Engineer: Which surface does this minibinder cover on its target, the protein with UniProt accession Q8WWC4?

The target sequence is: STEEKPQQHQKTKMIVLGFSNPINWVRTRIKAFLIWAYFDKEFSITEFSEGAKQAFAHVSKLLSQCKFDLLEELVAKEVLHALKEKVTSLPDNHKNALAANIDEIVFTSTGDISIYYDEKGRKFVNILMCFWYLTSANIPSETLRGASVFQVKLGNQNVETKQLLSASYEFQREFTQGVKPDWTIARIEHSKLLE

The starting binder is: TDEWSWKAFEKYKQGDLDKALEIFKELVKKYPDHLEALVLMGLLYLEKGDPRKAIEVLETAISMAPEHVKIYKYLGEMLQQLGKHEEAEKYRQKAERLRNE

Analyst: Mostly a helical stretch with the hydrophobic residues Trp25, Val26, Ile30, Phe33, Leu34, Trp36 and Tyr38, interspersed with positively charged Arg27 and Arg29. A nearby target strand adds Ile115 and Tyr117. Binder helices 1, 3 and 5 lie against this surface. Every structure and binding effect we discuss is computed, and none is measured.

Engineer: How does K70I, in binder helix 5, fare?

Analyst: It ranks worse than the start. The binder's Lys70 rests against target Trp36, whereas with isoleucine the binder has no reliably predicted position, so there are no new contacts to interpret.

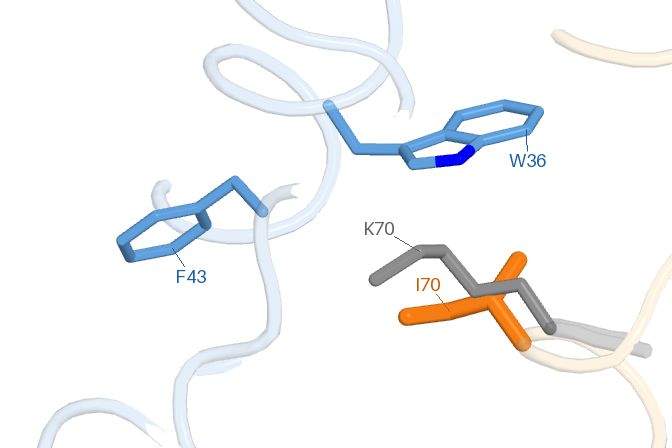
K70I is overlaid near target Trp36 and Phe43, with the old side chain gray, the new one orange and target residues blue. Here and below, any dashes link polar atoms that lie close in one sampled model; the description keeps to bonds found in a majority of the models.

Engineer: And K70V?

Analyst: Also worse, so the start remains the incumbent. Again the placement is uncertain. Valine and isoleucine both branch close to the backbone, which may suit the helix poorly and limit their reach toward target Trp36.

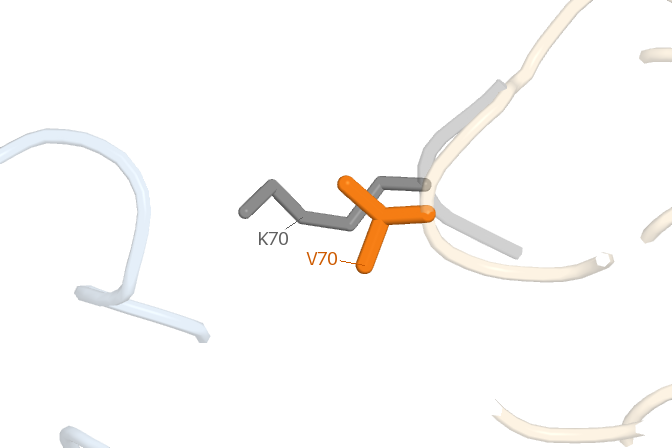
K70V is shown in an overlay, with no target residue near enough to draw.

Engineer: What about K70F?

Analyst: That candidate ranks far better and becomes the incumbent. Phe70 keeps the contact with target Trp36 and adds target Phe33. Since isoleucine and valine are hydrophobic too, the likely advantage is the reach and flat face of a ring against aromatic neighbours.

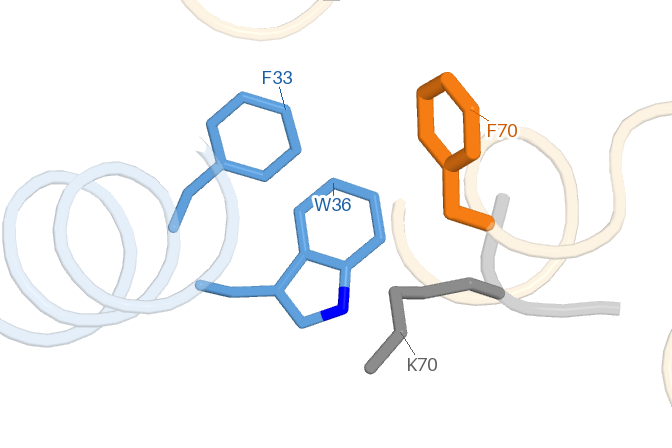
K70F is shown with target Phe33 and Trp36.

Engineer: With Phe70 in place, what does E77Q do in the same helix?

Analyst: It ranks far worse. The binder's Glu77 lies against target Trp25 and forms a salt bridge with target Arg29. Glutamine is similar in size but neutral, and no dependable arrangement of the complex emerges. I infer that negative charge near Arg29 matters.

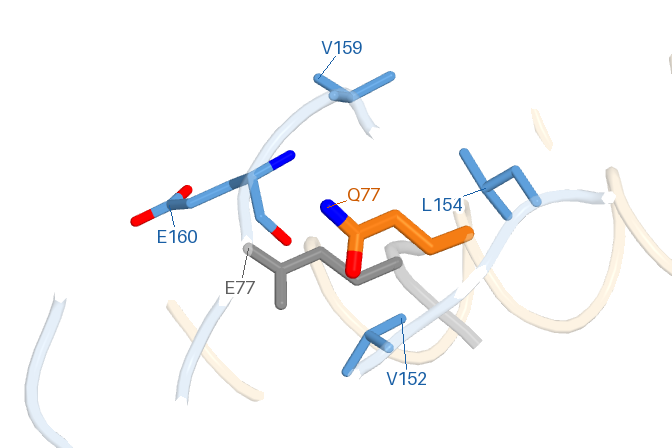
E77Q is overlaid near target Val152, Leu154, Val159 and Glu160.

Engineer: How about Y74S, a turn away?

Analyst: Far worse than the incumbent. Tyr74 leans on target Arg29 and Phe33, while the small serine holds no lasting contact. Elsewhere, binder Trp6 and Phe9 lose target Tyr117 and Ile115 respectively, and binder Leu40 trades target Leu34 for Ile30. Emptying this spot seems to unsettle the wider interface.

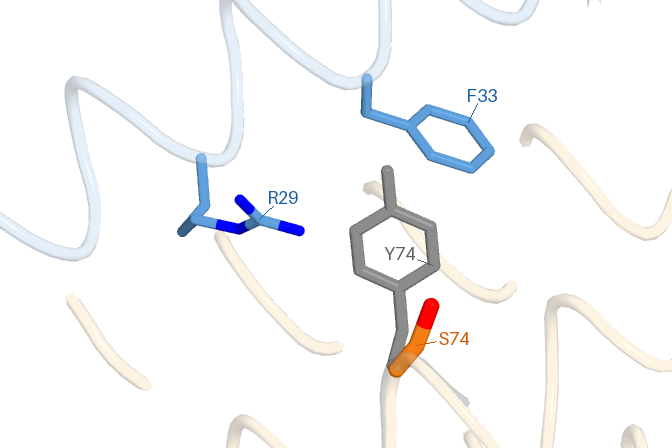
Y74S is shown with target Arg29 and Phe33.

Engineer: What happens with M78T, also in helix 5?

Analyst: The candidate ranks worse. Met78 only grazes target Trp25. With threonine, the binder sits differently and Thr78 brushes target Phe150. Such faint contacts don't explain the result.

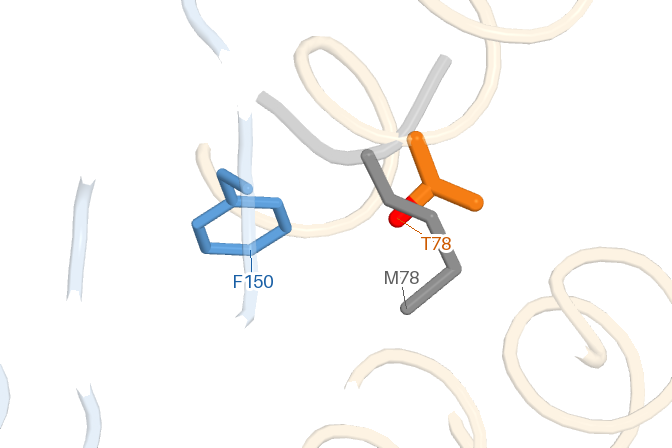
M78T is overlaid near target Phe150.

Engineer: And Y74E?

Analyst: This one ranks far better, so the incumbent now carries K70F and Y74E. Glu74 still touches target Phe33 and forms a salt bridge with target Arg29, while binder Glu77 gives up its own bridge to that arginine. The tyrosine ring is apparently dispensable when its replacement keeps contact and supplies a complementary charge, neither of which serine does.

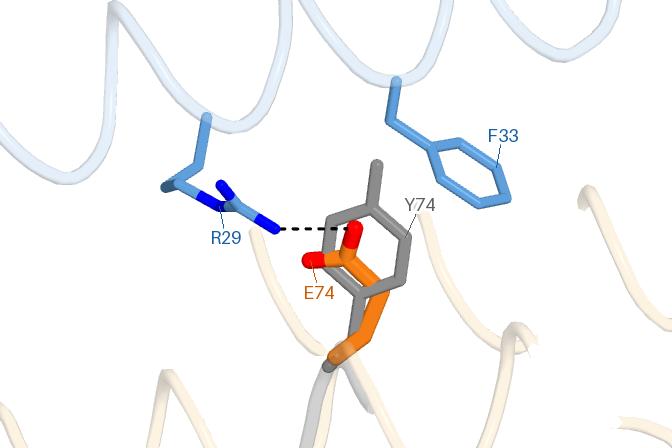
Y74E is shown with target Arg29 and Phe33.

Engineer: Suppose D2E in helix 1 comes together with Q81E in helix 5?

Analyst: The ranking is about the same, and neither substitution is kept. Binder position 2 still meets target Tyr38, and position 81 still meets target Trp25. Binder Trp6 moves from target Tyr117 to Leu34, Tyr38 and Phe39, and binder Glu36 loses target Ala37. Neither new glutamate finds a charged partner, which may be why little changes.

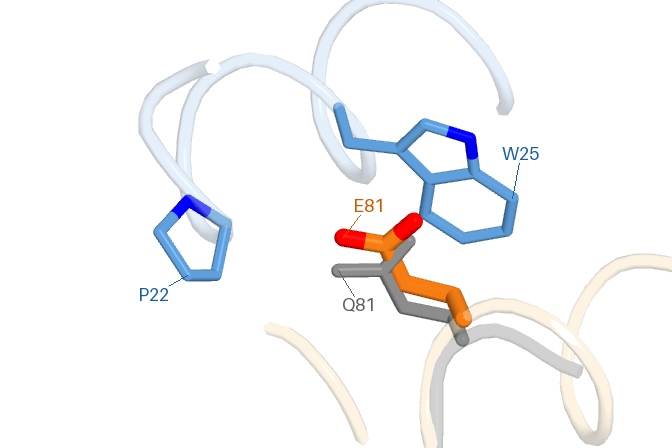
Q81E is shown with target Pro22 and Trp25.

Engineer: What of F9L in helix 1 with L40M in helix 3?

Analyst: Together they rank far worse. Binder position 9 keeps target Leu34 but exchanges Ile115 for Tyr38, while Met40 adds target Ile30 to Phe33 and Leu34. Binder Trp6 leaves target Ile115 and Tyr117 for Tyr38, which binder Asp2 loses, and binder His68 reaches target Trp36. Losing hold of the strand may outweigh the added contacts, but neither substitution can be blamed alone.

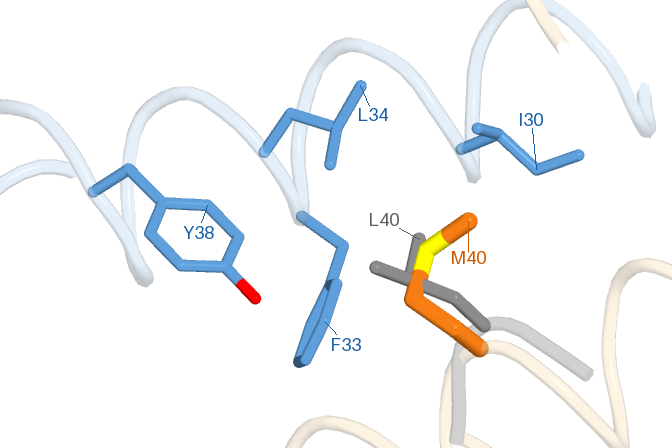
L40M is shown with target Ile30, Phe33, Leu34 and Tyr38.

Engineer: How does D2Q do alongside E47V in helix 3?

Analyst: About level with the incumbent, which stays. Gln2 keeps target Tyr38, and Val47 keeps target Val26 but cannot form glutamate's salt bridge with target Arg27. Binder Trp6 again swaps target Tyr117 for Leu34, Tyr38 and Phe39, while binder Phe9 and Glu36 lose target Ile115 and Ala37. The Arg27 bridge looks expendable, at least in this pairing.

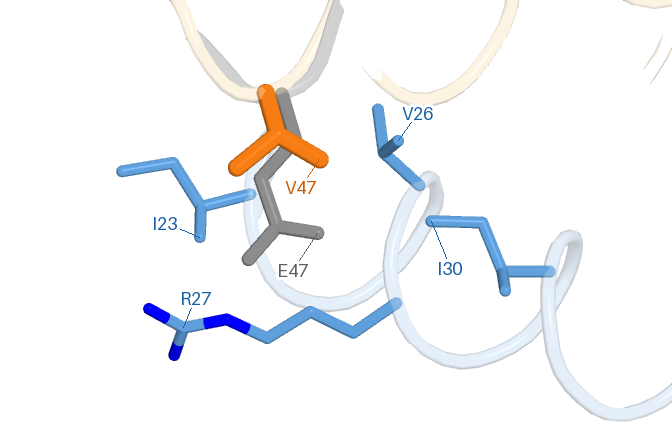
E47V is shown with target Ile23, Val26, Arg27 and Ile30.

Engineer: And D2Y by itself?

Analyst: It ranks slightly better and joins K70F and Y74E in the incumbent. Where Asp2 touches only target Tyr38, Tyr2 also reaches Phe39 and hydrogen-bonds to Tyr117. Binder Phe9 gains target Lys31, and His34, in a binder loop, gains a hydrogen bond to target Tyr38. A ring with a polar tip plausibly suits this aromatic corner.

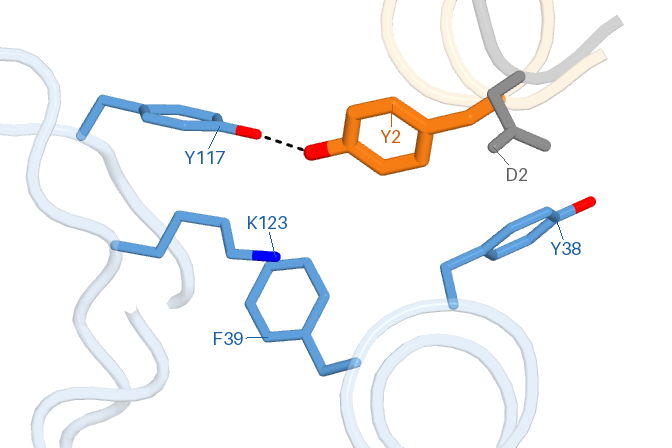
D2Y is shown with target Tyr38, Phe39, Tyr117 and Lys123.

Engineer: Back in helix 5, what does E77D give?

Analyst: Essentially a tie, so Glu77 stays. Glutamate lies against target Trp25 and Arg29, and the shorter aspartate keeps Trp25 while forming a salt bridge with Arg29. Binder Gln81 gains a hydrogen bond to target Ser20, but binder Lys73 now sits near Arg29, and repulsion between those positive charges may offset the gains.

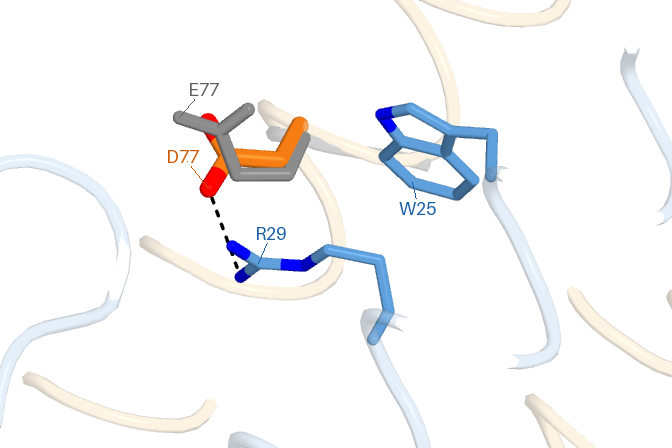
E77D is shown with target Trp25 and Arg29.

Engineer: Where does W6I, in helix 1, land?

Analyst: It ranks far worse. Trp6 spans target Ile115 and Tyr117, whereas isoleucine finds no consistent partner. Binder Tyr2 also loses target Tyr38 and Phe39, and binder Phe9 loses target Lys31. A new hydrogen bond from binder Gln81 to target Trp25 evidently doesn't compensate. The large ring probably helps seat its whole helix.

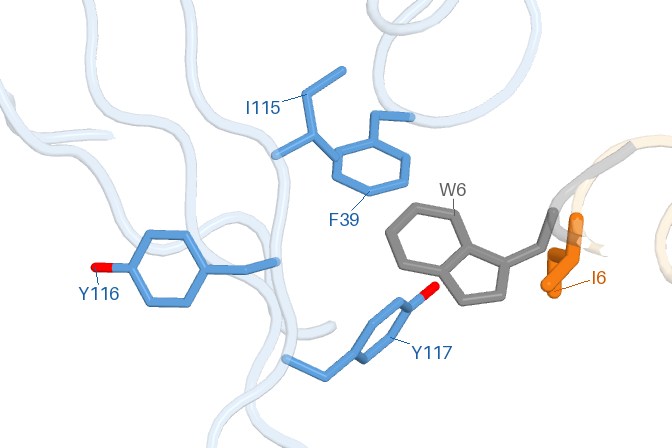
W6I is shown with target Phe39, Ile115, Tyr116 and Tyr117.

Engineer: And Y2H combined with M78Q?

Analyst: That pair ranks far worse. In the incumbent, Tyr2 engages target Tyr38, Phe39 and Tyr117, and Met78 skims target Trp25. The candidate cannot be placed with any certainty, so contacts don't reveal which substitution is responsible.

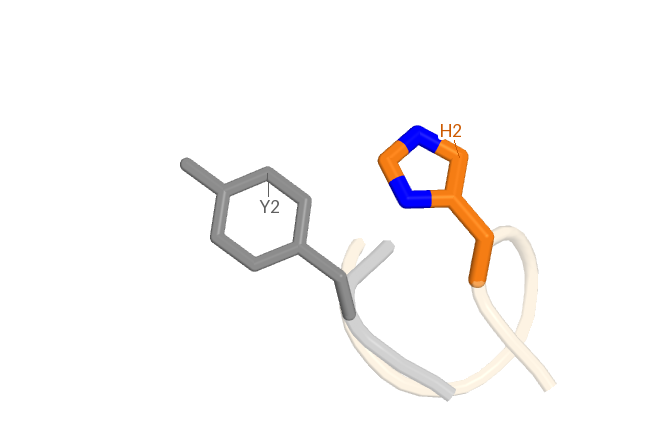
Y2H is shown in an overlay, with no target residue near enough to draw.

Engineer: Which design is best overall?

Analyst: The one carrying K70F, Y74E and D2Y. It ranks far better than the start, and its interface is confidently predicted.

Its sequence is: TYEWSWKAFEKYKQGDLDKALEIFKELVKKYPDHLEALVLMGLLYLEKGDPRKAIEVLETAISMAPEHVFIYKELGEMLQQLGKHEEAEKYRQKAERLRNE

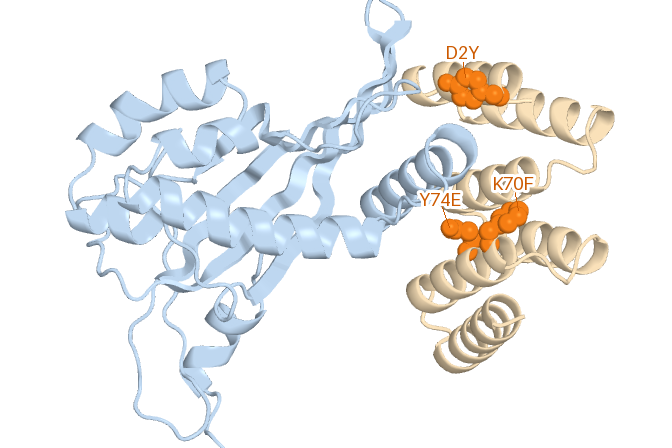
The whole complex shows the target in pale blue and the binder in pale orange, with the D2Y, K70F and Y74E side chains as orange spheres.

Engineer: So what does this target want from a binder?

Analyst: The predictions favor aromatic side chains against its aromatic patches: binder Phe70 on target Phe33 and Trp36, binder Trp6 on target Ile115 and Tyr117, and, more modestly, binder Tyr2 by target Tyr38 and Phe39. They also favor negative charge around target Arg29, with glutamate at binder position 74 and either acidic residue at 77. Binder Phe9 and Leu40, covering the hydrophobic middle around target Leu34, are best retained, though they are only assessed as a pair. Binder positions 47 and 81 appear more tolerant.

The binder substitutions to avoid, by these predictions, are isoleucine or valine at 70, serine at 74, isoleucine at 6, threonine at 78, and histidine at 2 paired with glutamine at 78. Neutral glutamine at 77 is disfavored too, at least while position 74 offers no charge to target Arg29.